Interviewer: The target is a GNAT family acetyltransferase from Eubacteriales: MVEFSGLVKINFFKKEKFTGSCGGMCFKVESKDENSVLLATIWPGPYSSDHTPDEKKQYAEFAFSPEGLEEIQEWLEEQYQAQSALWKPVRIG

The starting nanobody is: QVQLVETGGGLVQPGGSLRLSCTASGFEFSINLMTWYRQAPGKQRELVAVIGAMRGRANYTDSVRGRFTISRDNTKNMVYLQMNSLKPEDTAVYYCNVNANYSWGQGTQVTVSS

Folding the sequences together gives this model.
């Protein structure tokens, strides 16, 4: 579960990025276009964004507002559930 | 392959209304977030409105909040943008997209001029 709304307010993203993970789904939230857009990125772990091929990344953009942050949290939960096969670790035989 | 077709643009006077439609195919529409963007001549493409998949929550850029309404019909794989109280500043080519990852359609031209 992604839970950052109680600790992170919209103004945090004017200077900072938020990264985290949930059960093998890694994610990053950052500002874009001079703080007009929130960009959310998800990818399968365990590596950081910089060490993950672009083709494994999925993106969504949201308005830079408190409502946009709430929708990002909902989107992360939706993608974690809807694409659960992507987030499972590779089995070791 | 993902295909996105925008329709409903046109010429309208300031204060008028238009309803844009986006027909989507080539992906599982019902689980994907859908977005409207616009691009005015000489400007970068900008976010307009976002609608989530499961709860259908909408999110708007400040310049259109209260005037535009995004909606979706998962049974028809369609996304709509109802545009009211149109201003000359809304003149642009409007595009829909799925998340931010996929190829763009041709867009639909909206022109607000007296």
């Amino acid at each position: 579960m992604v839970e950052f709304s109680g600790l992170v307010k919209i103004n945090f993203f004017k200077k900072e990025k938020f990264t985290g993970s949930c059960g093998g789904m890694c994610f990053k939230v950052e500002s874009k276009d001079e703080n007009s857009v929130l960009l959310a990125t998800i990818w399968p772990g365990p590596y950081s964004s910089d060490h993950t091929p672009d083709e494994k990344k999925q993106y969504a953009e949201f308005a830079f507002s408190p409502e946009g942050l709430e929708e990002i949290q909902e989107w992360l939960e939706e993608q974690y559930q809807a694409q659960s096969a992507l987030w499972k670790p590779v089995r070791i035989g | 392959q993902v295909q996105l077709v925008e329709t409903g643009g046109g010429l309208v006077q300031p204060g008028g209304s238009l309803r844009l439609s986006c027909t989507a195919s080539g992906f599982e529409f019902s689980i994907n977030l859908m977005t409207w963007y616009r691009q005015a001549p000489g400007k970068q493409r900008e976010l307009v409105a976002v609608i989530g998949a499961m709860r259908g929550r909408a999110n708007y850029t400040d310049s259109v909040r209260g005037r535009f309404t995004i909606s979706r019909d998962n049974t028809k794989n369609m996304v709509y943008l109802q545009m009211n109280s149109l201003k000359p500043e809304d003149t642009a080519v409007y595009y829909c997209n799925v998340n931010a990852n996929y190829s763009w359609g041709q867009g639909t031209q909206v022109t607000v001029s007296s």

Designer: The structures and binding outcomes here are all computed predictions, with no affinity measurements behind them.

Interviewer: Numbering each chain sequentially, what happens with the binder substitutions valine 50 to proline, glycine 52 to serine and methionine 54 to valine?

Designer: These CDR2 residues respectively rest against target Phe62, graze Glu71 and contact Glu78. The variant ranks better and becomes the reference. Ser52 now also brushes target Glu74 and Glu78, while binder Leu47 reaches target Val37 and binder Arg57 pairs with target Glu71. The loop may sit more favorably.

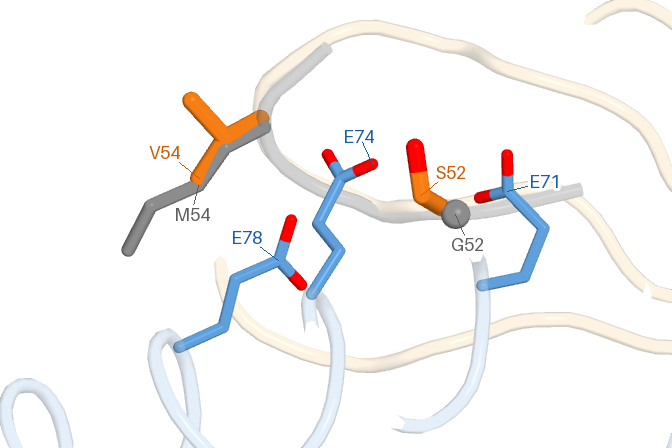
Methionine 54 to valine and glycine 52 to serine near target Glu71, Glu74 and Glu78, with old side chains gray, new ones orange and target residues blue. Dashes in these pictures mark polar contacts in a single prediction; the description keeps to bonds found in a majority of the models.

Interviewer: What about valine 54 to methionine, with arginine 57 to lysine?

Designer: Val54 contacts target Glu78, and Arg57 forms salt bridges with target Glu70 and Glu71. The pair is predicted to improve binding and is carried forward. Lys57 loses those bridges and position 54 loses a backbone hydrogen bond, although binder Arg55 gains a bridge to target Glu78. The contacts don't readily explain the gain.

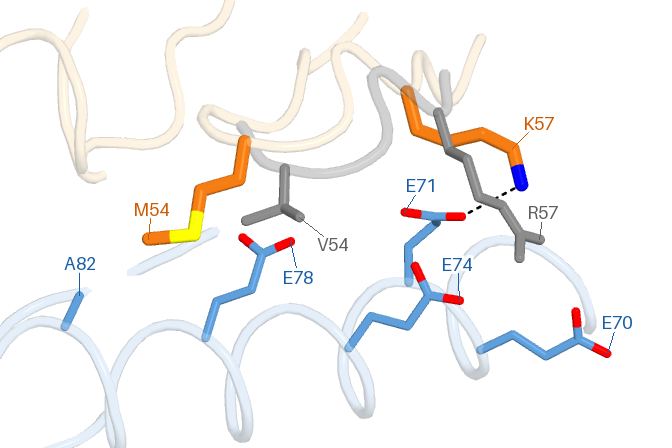
Arginine 57 to lysine and valine 54 to methionine near target Glu70, Glu71 and Glu78.

Interviewer: And isoleucine 31 to tyrosine in CDR1, with alanine 100 to leucine in CDR3?

Designer: Ile31 touches target Gln79, Ala82 and Gln83, and Ala100 lies against target Tyr59. This ranks worse. Tyr31 gives up target Gln83, Leu100 adds target Glu61, and binder Arg55 loses its salt bridge. The extra bulk may disturb the fit.

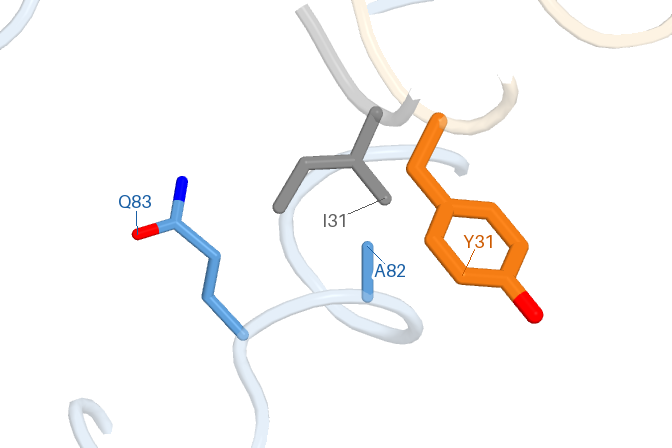
Isoleucine 31 to tyrosine beside target Ala82 and Gln83.

Interviewer: How about arginine 55 to valine, asparagine 59 to phenylalanine and alanine 100 to isoleucine?

Designer: Arg55 pairs with target Glu78, Asn59 hydrogen-bonds to the backbone of target Ala63, and Ala100 meets target Tyr59. The modelled interface deteriorates sharply. The binder shifts, the salt bridge and that hydrogen bond vanish, and Ile100 scarcely reaches the target. Hydrophobic side chains probably cannot replace those polar links.

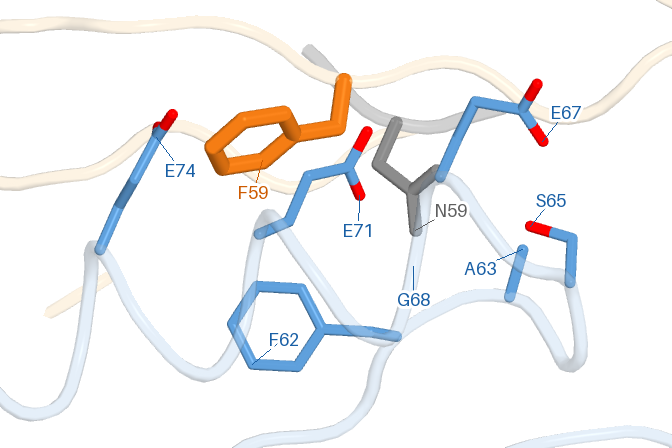
Asparagine 59 to phenylalanine near target Phe62, Ala63 and Glu71.

Interviewer: What do leucine 33 to lysine, serine 52 to aspartate and asparagine 99 to arginine do?

Designer: Leu33, in CDR1, nestles against target Ala60, Phe62 and Trp75. Ser52 grazes target Glu78, and Asn99 grazes target Gln58 and Tyr59. The variant ranks far worse, with no reliable binding arrangement. Plausibly, lysine buries a charge in a hydrophobic patch while aspartate repels nearby glutamates.

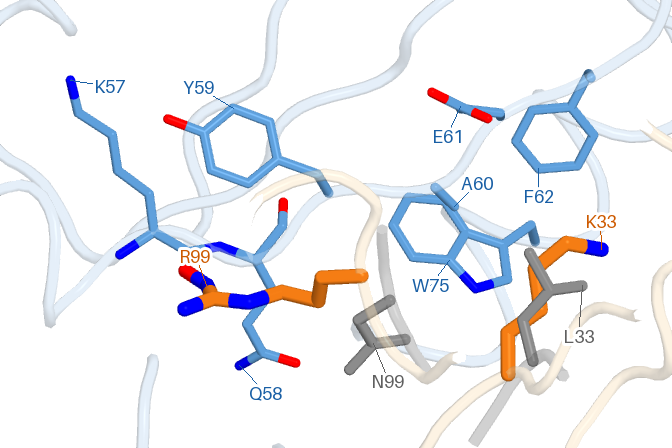
Leucine 33 to lysine and asparagine 99 to arginine near target Tyr59, Phe62 and Trp75.

Interviewer: And leucine 33 to glycine, proline 50 to tryptophan and tyrosine 102 to tryptophan?

Designer: Leu33 and Pro50 share target Phe62, while Tyr102 has no consistent partner. This is predicted to diminish binding greatly, and the binder cannot be placed with confidence. Glycine may leave a hollow, and tryptophan may overfill position 50.

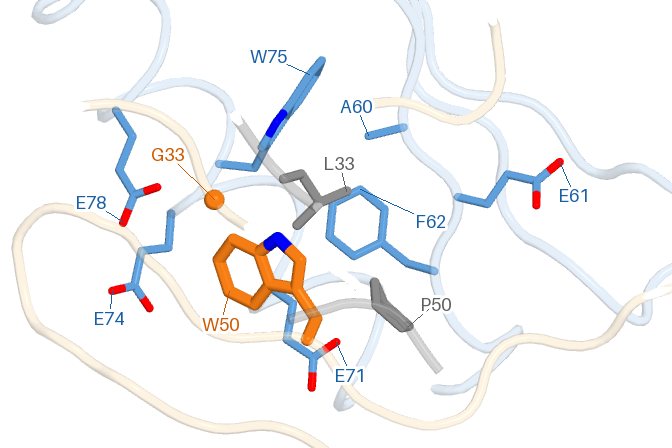
Proline 50 to tryptophan and leucine 33 to glycine around target Phe62 and Trp75.

Interviewer: What about leucine 33 to tyrosine, proline 50 to lysine and methionine 54 to arginine?

Designer: The first two cover the target's aromatic patch, and Met54 leans on target Glu78. These substitutions are expected to hurt badly. No dependable complex emerges, perhaps because the patch tolerates neither added bulk nor charge.

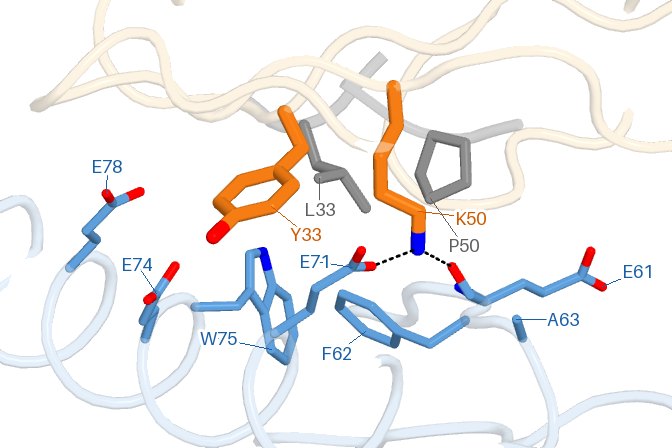
Leucine 33 to tyrosine and proline 50 to lysine near target Phe62, Glu71 and Trp75.

Interviewer: How does leucine 33 to arginine fare with alanine 53 to methionine?

Designer: Leu33 sits on target Phe62 and Trp75, and Ala53 just reaches target Glu78. The variant ranks much worse. Arg33 forms a salt bridge with target Glu71, and Met53 meets target Glu78 and Ala82, but binder Leu47, Pro50 and Met54 each lose packing. The new contacts apparently cost more than they supply.

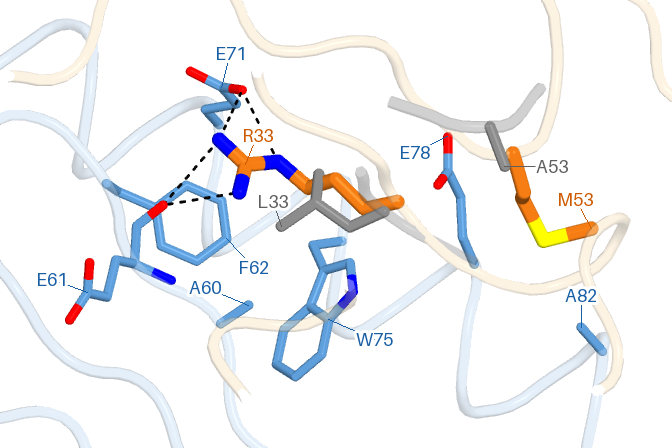
Leucine 33 to arginine and alanine 53 to methionine near target Phe62, Glu71 and Glu78.

Interviewer: And serine 52 to glycine, asparagine 101 to tyrosine and tyrosine 102 to lysine?

Designer: Ser52 lightly touches target Glu78, Asn101 skims target Lys57 and Tyr59, and Tyr102 makes no stable contact. This is predicted to impair binding severely. Lys102 pairs with target Asp54, but Tyr101 finds no steady partner and binder Arg55 loses its bridge. A peripheral charge pair seems insufficient compensation.

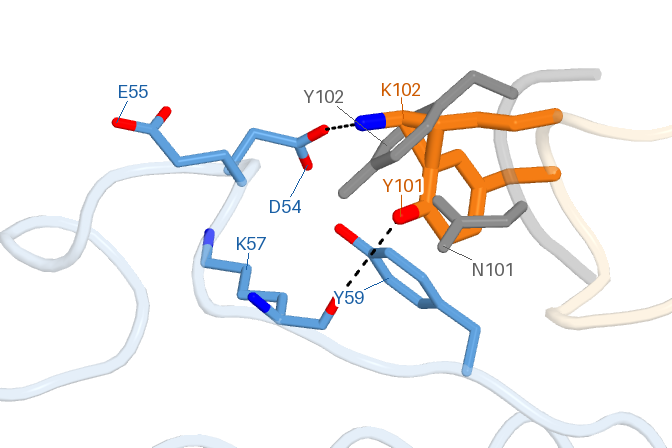
Asparagine 101 to tyrosine and tyrosine 102 to lysine near target Asp54, Lys57 and Tyr59.

Interviewer: What about serine 52 to threonine, asparagine 59 to serine and asparagine 99 to glycine?

Designer: Ser52 and Asn99 only skim the target, while Asn59 contacts target Phe62, Ala63 and Glu71. The modelled interface improves, making this the reference. Thr52 rests against target Glu71 and Glu74. Ser59 keeps the bond to target Ala63 and adds hydrogen bonds to Glu71, while Gly99 hardly participates. The backbones of binder Ile51 and Ala53 now bond to target Glu71 and Glu78, respectively. Compact hydroxyl side chains may let CDR2 settle against the acidic helix.

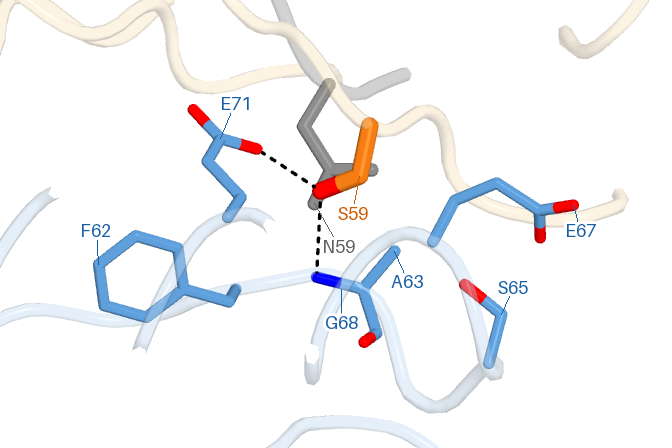
Asparagine 59 to serine near target Ala63, Glu67 and Glu71.

Interviewer: What follows from methionine 54 to arginine, serine 59 to asparagine and asparagine 101 to methionine?

Designer: Their current target partners include Glu78, Glu71 and Tyr59, respectively. The variant ranks far worse. Positions 54 and 59 keep their contacts, but Met101 disengages and binder Ile51 loses its backbone bond. Those losses may contribute.

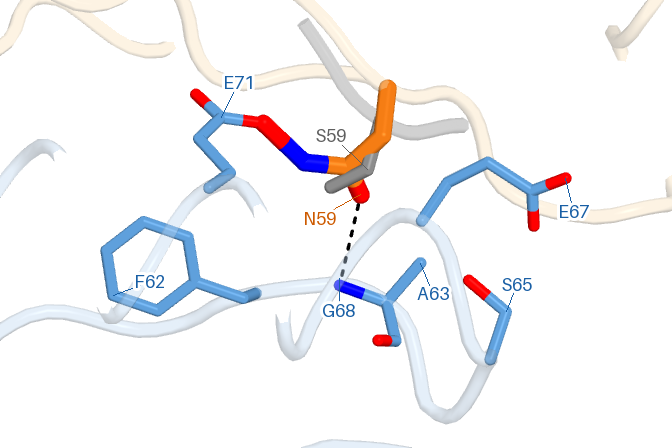
Serine 59 to asparagine beside target Ala63, Glu67 and Glu71.

Interviewer: And proline 50 to valine with threonine 52 to glycine?

Designer: Pro50 touches target Phe62 and Glu71, and Thr52 touches target Glu71 and Glu74. Restoring these starting residues is predicted to diminish binding markedly. Val50 keeps both partners, but Gly52 loses its packing, and binder Ile31 and Ile51 lose their backbone bonds. A more flexible CDR2 could be responsible.

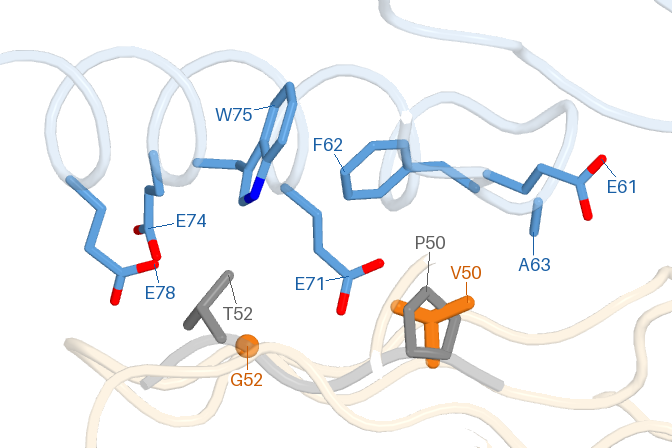
Proline 50 to valine and threonine 52 to glycine near target Phe62, Glu71 and Glu74.

Interviewer: What if proline 50 to valine comes with lysine 57 to arginine?

Designer: Pro50 meets target Phe62 and Glu71, while Lys57 lies along target Glu70, Glu71 and Glu74, bridging to Glu70. The modelled interface deteriorates greatly. Arg57 adds a bridge to target Glu74, yet the hydrogen bonds from binder Ile51 to target Glu71 and binder Ser59 to target Ala63 disappear. Proline may hold a useful backbone shape, though no variant isolates it.

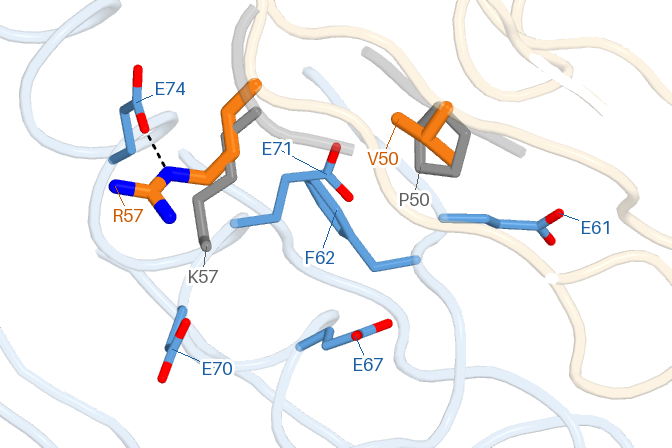
Lysine 57 to arginine and proline 50 to valine near target Phe62, Glu70 and Glu74.

Interviewer: How about isoleucine 31 to valine, arginine 55 to isoleucine and serine 59 to asparagine?

Designer: Ile31 contacts target Gln79 and Ala82, Arg55 rests on target Glu74, and Ser59 bonds to target Ala63 and Glu71. The combination is expected to hurt substantially. Val31 preserves its contacts, but Ile55 mostly withdraws, and binder Asn59 and Ile51 make no hydrogen bonds to target Glu71. A weaker polar grip on the helix is the likely cause.

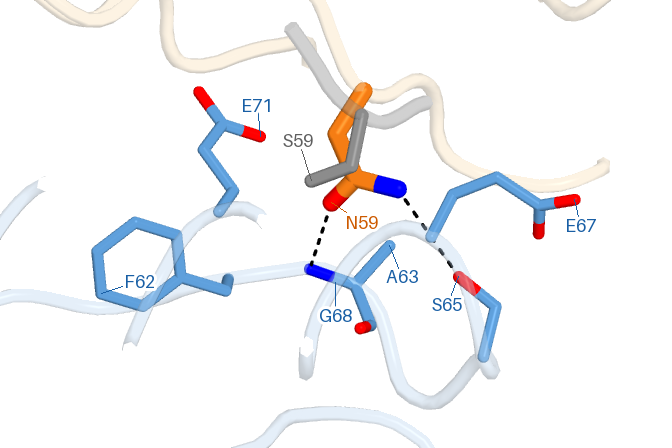
Serine 59 to asparagine near target Phe62, Ala63 and Glu71.

Interviewer: And leucine 33 to phenylalanine, threonine 52 to isoleucine and asparagine 101 to aspartate?

Designer: Leu33 covers target Phe62 and Trp75, Thr52 meets target Glu71 and Glu74, and Asn101 touches target Tyr59. This ranks much worse. Phe33 and Ile52 both touch more of the target, while Asp101 loses contact. The larger residues may crowd the interface, and aspartate may suit this acidic surface poorly.

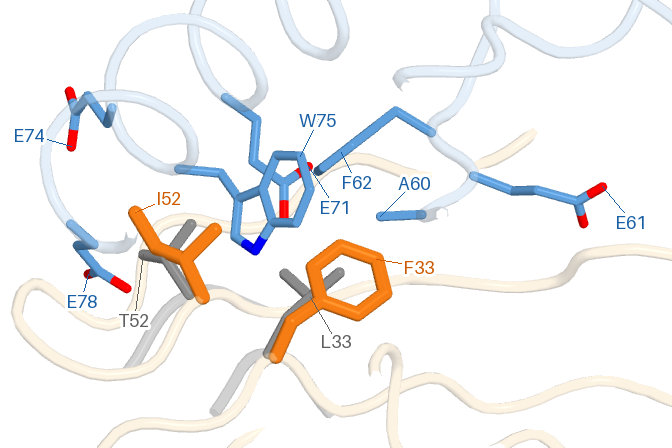
Threonine 52 to isoleucine and leucine 33 to phenylalanine near target Phe62, Glu74 and Trp75.

Interviewer: What do proline 50 to isoleucine, methionine 54 to histidine and lysine 57 to histidine do?

Designer: Pro50 lies on target Phe62, Met54 on target Glu78, and Lys57 pairs with target Glu70. The variant is predicted to impair binding heavily, leaving no trustworthy placement. Mostly neutral histidine probably replaces lysine's charge poorly, and isoleucine may reshape CDR2.

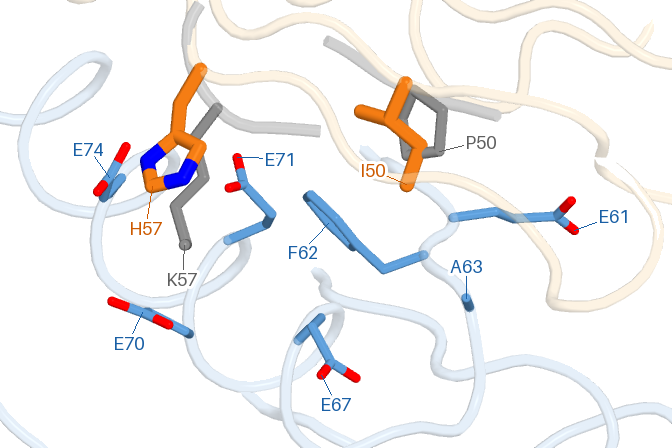
Lysine 57 to histidine and proline 50 to isoleucine near target Phe62, Glu70 and Glu71.

Interviewer: Which design comes out best overall?

Designer: It carries valine 50 to proline, glycine 52 to threonine, arginine 57 to lysine, asparagine 59 to serine and asparagine 99 to glycine. It ranks far better than the start, with a confidently predicted interface: QVQLVETGGGLVQPGGSLRLSCTASGFEFSINLMTWYRQAPGKQRELVAPITAMRGKASYTDSVRGRFTISRDNTKNMVYLQMNSLKPEDTAVYYCNVGANYSWGQGTQVTVSS

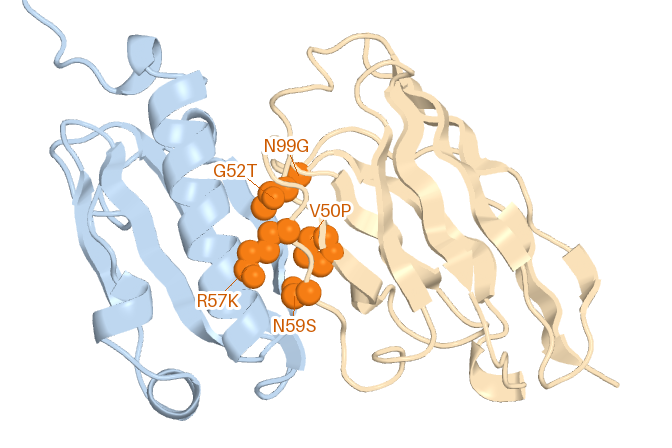
The whole final complex, with the target pale blue, the binder pale orange and side chains that differ from the start as orange spheres.

Interviewer: What does this target want from a binder?

Designer: The substitutions come in groups, so individual preferences are inferred. The predictions favor modest hydrophobic side chains, binder Leu33, Leu47 and Pro50, over the patch around target Phe62 and Trp75. Along the acidic helix, they favor small hydroxyl residues at binder positions 52 and 59, long positive ones at 55 and 57, and CDR2 backbone bonds to target Glu71 and Glu78. Binder Ile31 and Met54 also rest on that helix, while binder Tyr37 holds target Glu61, and binder Ala100 and Asn101 meet target Tyr59.

They disfavor charge, aromatic bulk or glycine at binder position 33, replacing Pro50 or Asn101, and hydrophobic residues at 55. Extra salt bridges do not appear to pay when existing packing or hydrogen bonds are lost.